Engineer: A glutamate on a helix of the target takes two hydrogen bonds from the starting antibody's CDR-H3 loop. The target is a heavy-metal-associated domain-containing protein from Pseudomonadota, and the binder is an Fv.

Target sequence: MTDGAENKVTLKVEGMTCGHCVGRVQKALDAAPGVISAKVDLDSGTAEISYGAETDIAKLAEIVTESGYPAQAA

Starting Fv: VH: QVQLLESGGGLVQPGGSLRLSCAASGFTFSDYGLSWVRQAPGKGLEWVSGIFPGGGSTYYADSVKGRFTISRDNSKNTLYLQMNSLRAEDTAVYYCARPDEGSLSYSSSGYWGQGTLVTVSS VL: QSVLTQPPSASGTPGQRVTISCSGSSSKFASRYISWYQQLPGTAPKLLIYKDDERPSGVPDRFSGSKSGTSASLAISGLQSEDEADYYCSALDVSTMTVVFGGGTKLTVL

Co-folded model of the target and the binder:
Amino acid sequence: MTDGAENKVTLKVEGMTCGHCVGRVQKALDAAPGVISAKVDLDSGTAEISYGAETDIAKLAEIVTESGYPAQAA
Amino acid sequence: QVQLLESGGGLVQPGGSLRLSCAASGFTFSDYGLSWVRQAPGKGLEWVSGIFPGGGSTYYADSVKGRFTISRDNSKNTLYLQMNSLRAEDTAVYYCARPDEGSLSYSSSGYWGQGTLVTVSS
Amino acid sequence: QSVLTQPPSASGTPGQRVTISCSGSSSKFASRYISWYQQLPGTAPKLLIYKDDERPSGVPDRFSGSKSGTSASLAISGLQSEDEADYYCSALDVSTMTVVFGGGTKLTVL
Repeated sequence: MTDGAENKVTLKVEGMTCGHCVGRVQKALDAAPGVISAKVDLDSGTAEISYGAETDIAKLAEIVTESGYPAQAA
Repeated sequence: QVQLLESGGGLVQPGGSLRLSCAASGFTFSDYGLSWVRQAPGKGLEWVSGIFPGGGSTYYADSVKGRFTISRDNSKNTLYLQMNSLRAEDTAVYYCARPDEGSLSYSSSGYWGQGTLVTVSS
Repeated sequence: QSVLTQPPSASGTPGQRVTISCSGSSSKFASRYISWYQQLPGTAPKLLIYKDDERPSGVPDRFSGSKSGTSASLAISGLQSEDEADYYCSALDVSTMTVVFGGGTKLTVL
């Protein structure tokens, strides 16, 4: 909601086993409303996301989950 | 075209077991999460269980945890629900469901089977 | 514990606009995507709306969804006799990966 705040979250993302998995999650986040930037990491099984007022942590978790990989705030 | 066909319903006594099957066709089965949703006669919809794509994670409604097991056989394009320790309140039509094309998980369900009736009664 | 509350019934006349509400008891309601389903008598449910306001292919644009605060709405404009059905909202709880349905609304077309 605040226009001066960059919000950040790290999601734990289950089931990513290859580069195609990472690409699918990255593409879903890049297309998501309110996402400023996202970095998906296969080795740690995480997505680090900067986001604005259009979205929130639960919606971001649902977007990643919708791409086929259960995701929750770390 | 997407088809989901449930089978395995029937009459069972309390404490009994049944295994439901959902035969799927018209899509790449292993790419999609799947779910079971039930509806008791004259009642509303109740989500029962879901499974993620591939051999993915499984999740259950509290009302069935420990009694029901969802599974999939991707080589047979078939979703299963093993129901143990059945109770009268498990009496319902059981639907198999798949997400719409915009999703690979079970958070919303765009395709549904016709359902199979499970009756738990002595 | 998420609960989605719907009115048990709604009614309208052909050509009118009707809305069906879905409200959450959880503080997390505003953060959840809401889906809407239509269930005609004797049939399986049909997805009408997902992600609060998106329509799947083949769903007429007279069905629309919206969400504000702790309430979501399904609107049906140009009401038709075939719209007489039960309507359900639903949401995923990402903390448990479980889905909840509202109790359903029986829409009668007078």

Analyst: That is target Glu66, with numbering sequential along each chain rather than by an antibody scheme. Every structure and binding change here is computed, and none is confirmed by measurement.

Engineer: What does the first step, light-chain Tyr33Phe in CDR-L1, do?

Analyst: Predicted binding is unchanged, so the start remains the running best. Without its hydroxyl, the ring still rests on target Glu62 and trades Lys59 for Ile63.

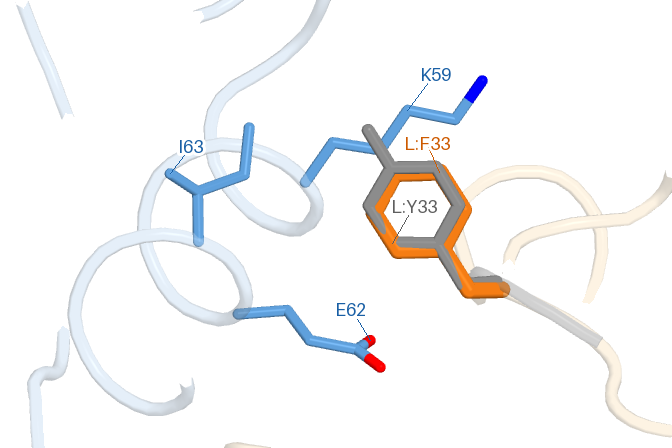
Light-chain Tyr33Phe, old side chain gray and new orange, with target Lys59, Glu62 and Ile63 in blue. Throughout, dashed lines are the polar contacts of just the one model drawn; only those that persist from model to model count as bonds in the text.

Engineer: And heavy-chain Ser107Asn, in CDR-H3?

Analyst: Predicted affinity is about the same, and serine stays. Asparagine touches target Glu66 without serine's hydrogen bond, while heavy-chain Ser105 gains one to the target's Thr65 backbone, perhaps compensating.

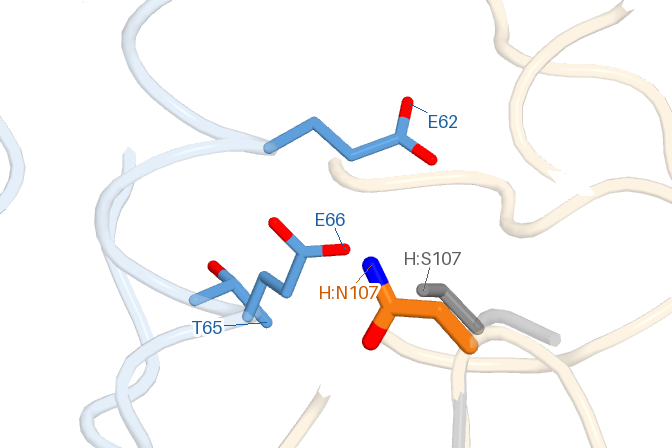
Heavy-chain Ser107Asn with target Glu62, Thr65 and Glu66.

Engineer: Next door, heavy-chain Ser108Arg?

Analyst: It is predicted to boost binding and becomes the running best. Serine has no steady contact, whereas the long, positive arginine forms a salt bridge with target Glu66. That seems to outweigh losing heavy-chain Ser107's hydrogen bond to the same glutamate.

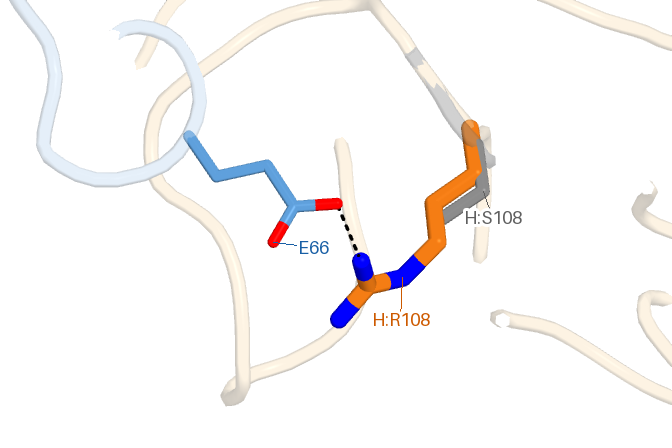
Heavy-chain Ser108Arg with target Glu66.

Engineer: What about heavy-chain Phe52Val, in CDR-H2?

Analyst: Predicted binding is greatly reduced, so phenylalanine stays. Its ring covers target Thr65, Gly68 and Pro70, and valine is probably too small to replace it. The pose shifts, valine meets target Tyr69 instead, and hydrogen bonds to target Glu14 and Asp56 disappear.

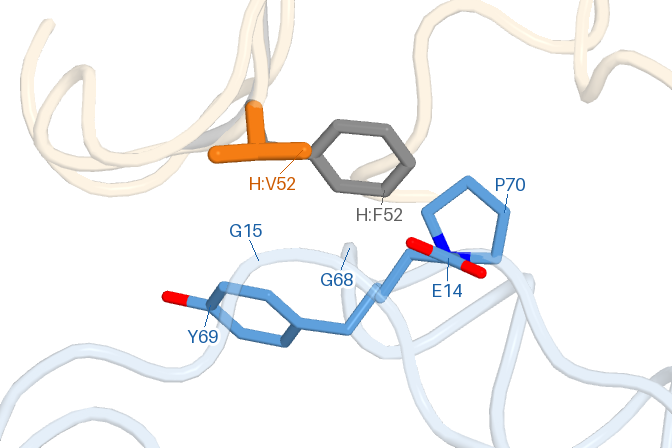
Heavy-chain Phe52Val, the old binder overlaid on the new pose, with target Gly68, Tyr69 and Pro70.

Engineer: How does light-chain Tyr33Phe fare with heavy-chain Arg108 present?

Analyst: Predicted affinity is higher, and the mutation is carried forward. The ring now adds target Ile63 while keeping Lys59 and Glu62. The extra hydrophobic contact may explain the gain, and the value of a mutation can evidently depend on its background.

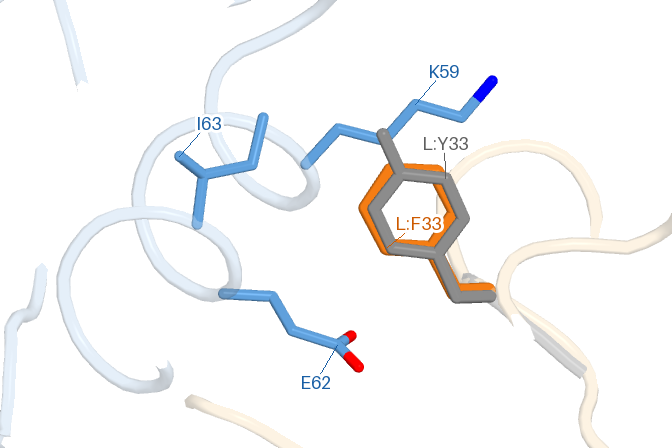
Light-chain Tyr33Phe with target Lys59, Glu62 and Ile63.

Engineer: And heavy-chain Ser105Gly, in CDR-H3?

Analyst: Predicted binding is unchanged, so it is set aside. Contact with target Thr65 gives way to a backbone hydrogen bond with Glu66. Heavy-chain Ser103 also bonds to that glutamate, and heavy-chain Asp31 pairs with target Arg24. However, heavy-chain Arg108 and light-chain Lys51 lose their salt bridges to Glu66, apparently an even trade.

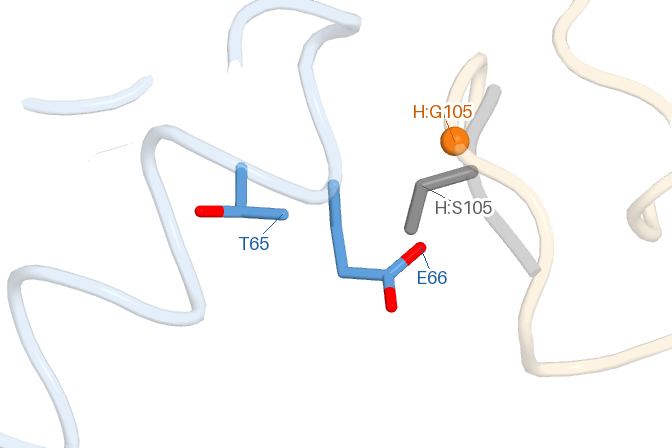
Heavy-chain Ser105Gly with target Thr65 and Glu66.

Engineer: What of heavy-chain Pro53Arg, in CDR-H2?

Analyst: Predicted affinity holds level, and proline stays. Arginine keeps the contact with target Gly68 and adds packing and a hydrogen bond at Tyr69. Its charge sits near positive target Arg24, which may cancel the benefit.

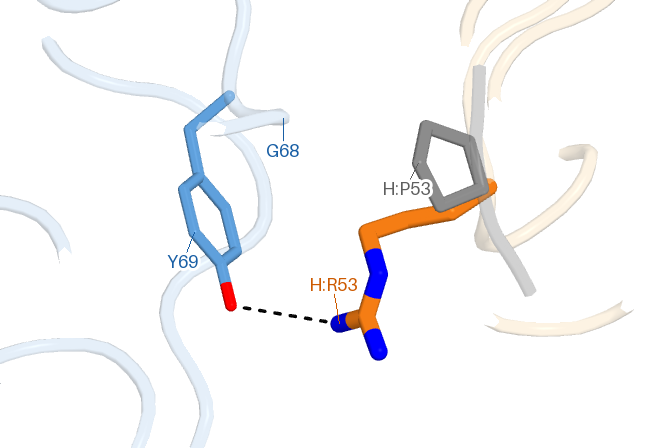
Heavy-chain Pro53Arg with target Gly68 and Tyr69.

Engineer: Further along that loop, heavy-chain Tyr59Leu?

Analyst: It is predicted to diminish binding and is dropped. Tyrosine only grazes target Glu14 and Pro70, but leucine makes no lasting contact, and heavy-chain Ser57 loses its hydrogen bond to Glu14. The ring may help support this edge.

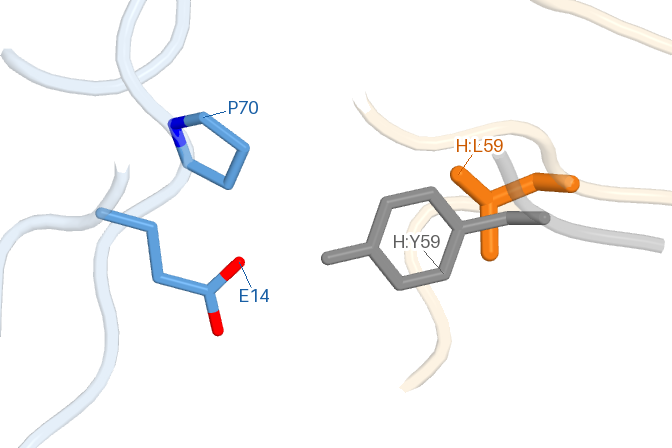
Heavy-chain Tyr59Leu with target Glu14 and Pro70.

Engineer: Suppose heavy-chain Phe52Leu and Ser103Arg come with light-chain Ser31Lys?

Analyst: That design is far less likely to bind, by the model, and is not kept. It replaces the ring over target Pro70, a serine near Glu66 and a serine bonded to Asp56. No reliable pose emerges, and no single mutation can be blamed.

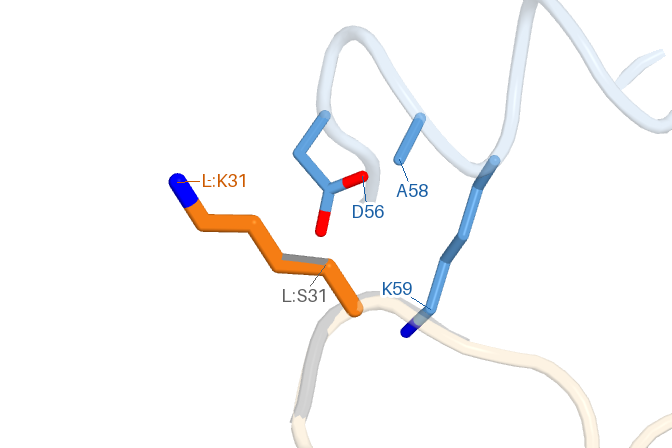
Light-chain Ser31Lys overlaid on the earlier pose, with target Asp56, Ala58 and Lys59.

Engineer: What about heavy-chain Pro53Arg, Tyr59His and Ser105Gly together?

Analyst: Predicted binding is improved, giving a new running best. Arg53 lies against target Tyr69 rather than Gly68, and His59 has no steady contact. Gly105 and heavy-chain Ser103 hydrogen-bond to target Glu66, and heavy-chain Asp31 pairs with target Arg24.

Heavy-chain Arg108 loses its Glu66 salt bridge but has one with target Glu62. Heavy-chain Phe52 and Ser57 let go of target Gly68 and Glu14, respectively. Two of these mutations are neutral alone and histidine is untested alone, so the credit belongs to the combination.

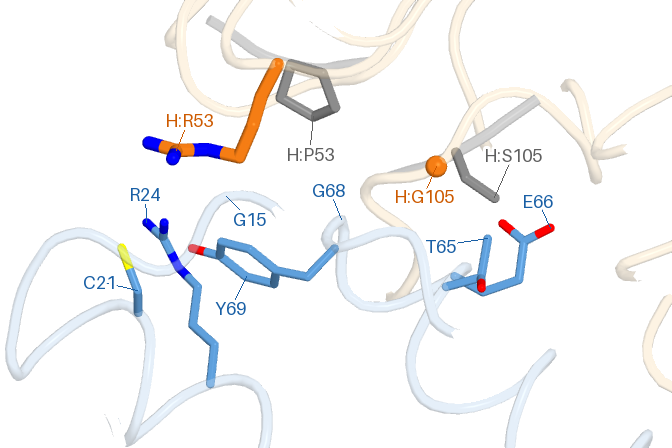
Heavy-chain Pro53Arg and Ser105Gly with target Arg24, Thr65, Glu66 and Tyr69.

Engineer: How does heavy-chain Phe52Tyr do?

Analyst: Predicted affinity is much lower, so phenylalanine stays. Both rings touch target Thr65 and Pro70, but heavy-chain Arg108 loses its hold on target Glu62 and Glu66. The hydroxyl may be hard to accommodate, though the local contacts do not show why.

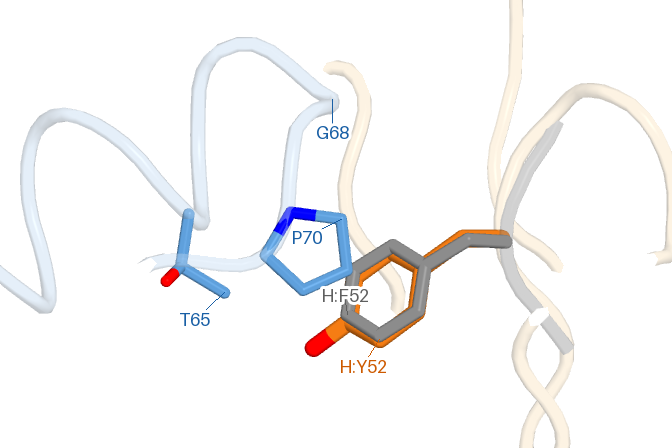
Heavy-chain Phe52Tyr with target Thr65, Gly68 and Pro70.

Engineer: And heavy-chain Arg53Tyr?

Analyst: It is predicted to diminish binding sharply, and arginine remains. Tyrosine still meets target Tyr69 and removes the like charge beside Arg24, so the contacts leave this loss unexplained.

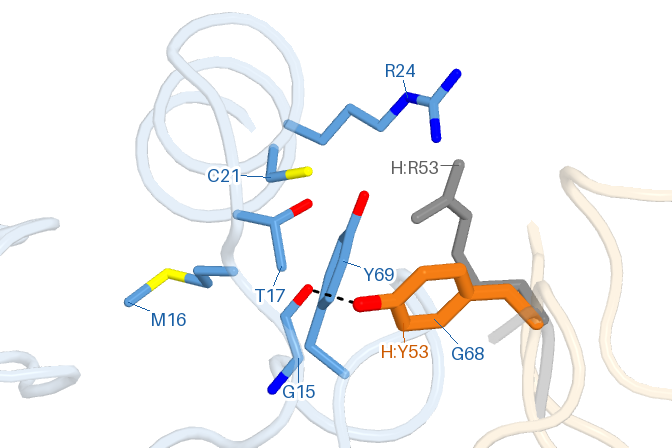
Heavy-chain Arg53Tyr with target Arg24, Gly68 and Tyr69.

Engineer: Back in CDR-H3, heavy-chain Tyr106Ile?

Analyst: Predicted binding is unchanged, as is the running best. Either side chain merely brushes target Glu66, suggesting a minor role, although heavy-chain Arg53 gains contact with target Gly68.

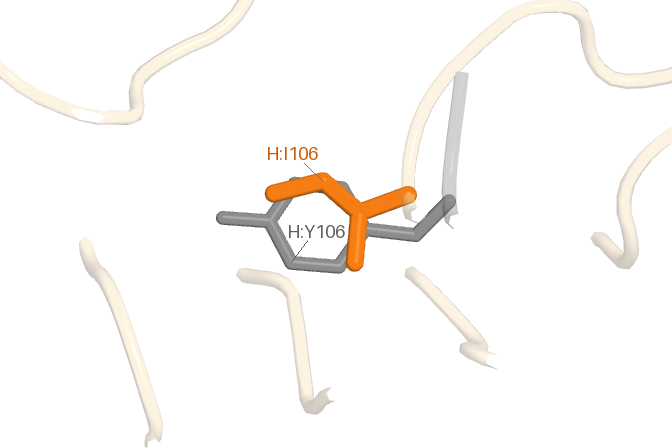
Heavy-chain Tyr106Ile, with no target residue near enough to draw.

Engineer: What happens with heavy-chain Leu104Phe plus light-chain Ser31Tyr and Leu92Gln?

Analyst: Predicted binding is greatly reduced, and the set is discarded. In the running best, Leu104 lies against target Arg24 and Ser67, Ser31 bonds to target Asp56, and Leu92 touches target Glu62. The variant cannot be placed with confidence, so the cause stays unresolved.

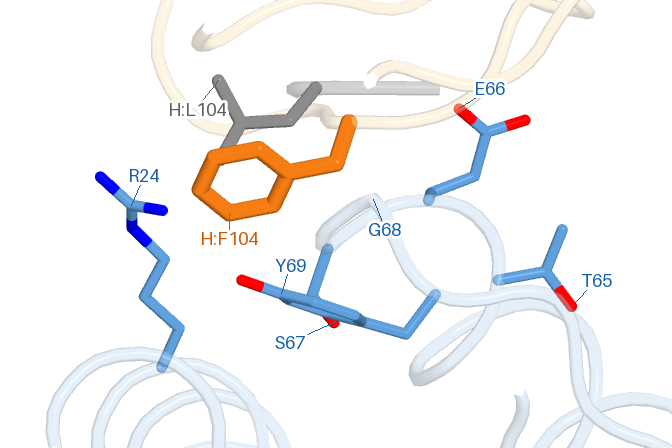
Heavy-chain Leu104Phe overlaid on the earlier pose, with target Arg24, Glu66 and Ser67.

Engineer: And heavy-chain Gly105Arg alone?

Analyst: It is far less likely to bind, by the model, with no dependable pose, so glycine stays. Glycine's backbone bonds to that of target Glu66, and so close an approach probably leaves room for serine but not arginine.

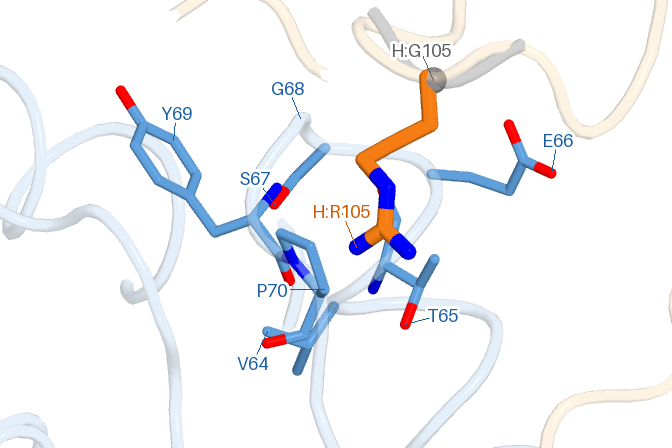
Heavy-chain Gly105Arg overlaid on the earlier pose, with target Thr65, Glu66 and Ser67.

Engineer: How about heavy-chain Arg53Tyr, Ser57Asn and Arg108Lys?

Analyst: Predicted affinity is much lower, and none is kept. The original residues meet target Tyr69, skim Glu14 and pair with Glu62, respectively, while the variant has no trustworthy pose. Arg53Tyr is costly by itself, so this step cannot tell us whether lysine serves at 108.

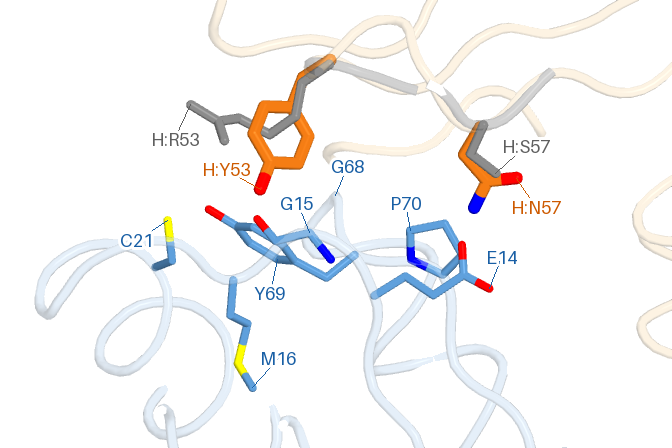
Heavy-chain Arg53Tyr and Ser57Asn overlaid on the earlier pose, with target Glu14, Tyr69 and Pro70.

Engineer: And heavy-chain Arg53Ile, Leu104Trp and Gly105Ser?

Analyst: Predicted binding is about the same, so the running best stands. Isoleucine touches target Gly68 and Tyr69, tryptophan preserves leucine's contacts, and serine bonds to the target's Thr65 backbone. Heavy-chain Arg108 and light-chain Lys51 regain salt bridges to target Glu66, while heavy-chain Asp31 and Ser103 lose their bonds. These look like comparable ways of holding that glutamate.

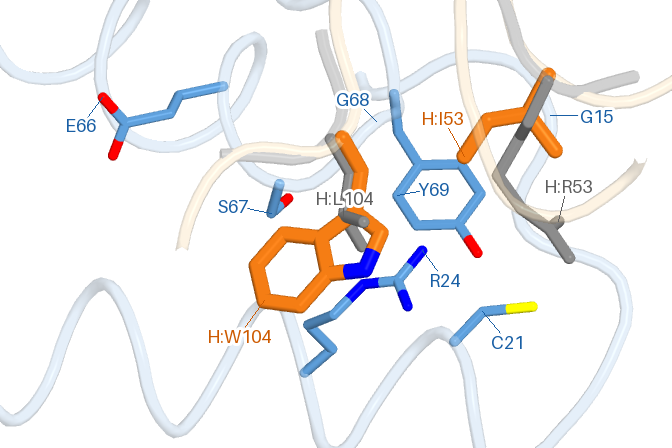
Heavy-chain Leu104Trp and Arg53Ile with target Arg24, Ser67, Gly68 and Tyr69.

Engineer: What does heavy-chain Asp31Pro do in CDR-H1?

Analyst: Predicted affinity is essentially unchanged, and aspartate stays. Proline gives up the salt bridge to target Arg24 with no contact in return, suggesting that this pair contributes little.

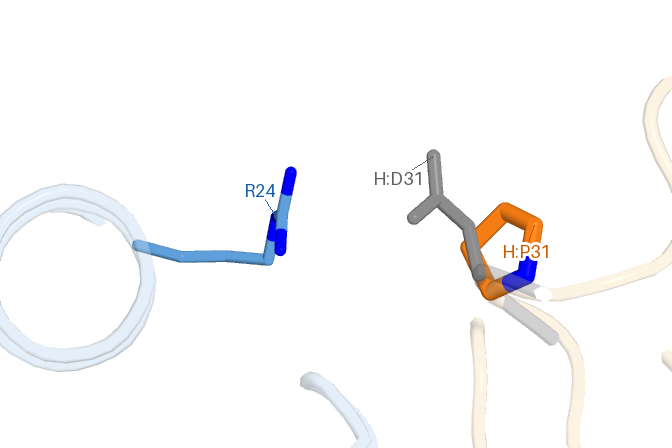
Heavy-chain Asp31Pro with target Arg24.

Engineer: Which design is best overall?

Analyst: It carries light-chain Tyr33Phe and heavy-chain Pro53Arg, Tyr59His, Ser105Gly and Ser108Arg. Its predicted binding is greatly improved over the start, with a confidently modelled interface.

Final Fv: VH: QVQLLESGGGLVQPGGSLRLSCAASGFTFSDYGLSWVRQAPGKGLEWVSGIFRGGGSTHYADSVKGRFTISRDNSKNTLYLQMNSLRAEDTAVYYCARPDEGSLGYSRSGYWGQGTLVTVSS VL: QSVLTQPPSASGTPGQRVTISCSGSSSKFASRFISWYQQLPGTAPKLLIYKDDERPSGVPDRFSGSKSGTSASLAISGLQSEDEADYYCSALDVSTMTVVFGGGTKLTVL

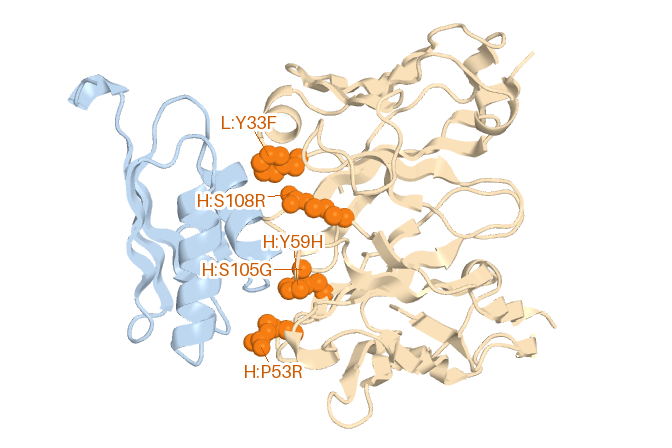
The final complex, target pale blue and binder pale orange, with side chains that differ from the start as orange spheres.

Engineer: So what does this target want from a binder?

Analyst: The predictions favor meeting target Glu62 and Glu66 with arginine at heavy-chain 108 and hydrogen bonds from heavy-chain 103, 104, 105 and 107. Position 105 should be small, while 104 suits leucine or, in one combination, tryptophan.

They also favor phenylalanine at heavy-chain 52, over target Thr65 and Pro70, and, alongside Arg108, at light-chain 33, reaching target Ile63. Light-chain Val94, Ser95 and Met97 engage target Gln72 and its surroundings, though alternatives there are untested. Heavy-chain Arg53, His59 and Gly105 are favored as a set.

On the heavy chain, the predictions argue against valine or tyrosine at 52, tyrosine at 53, leucine at 59 and arginine at 105. Even beside an acidic helix, positive charge appears to help only where it fits.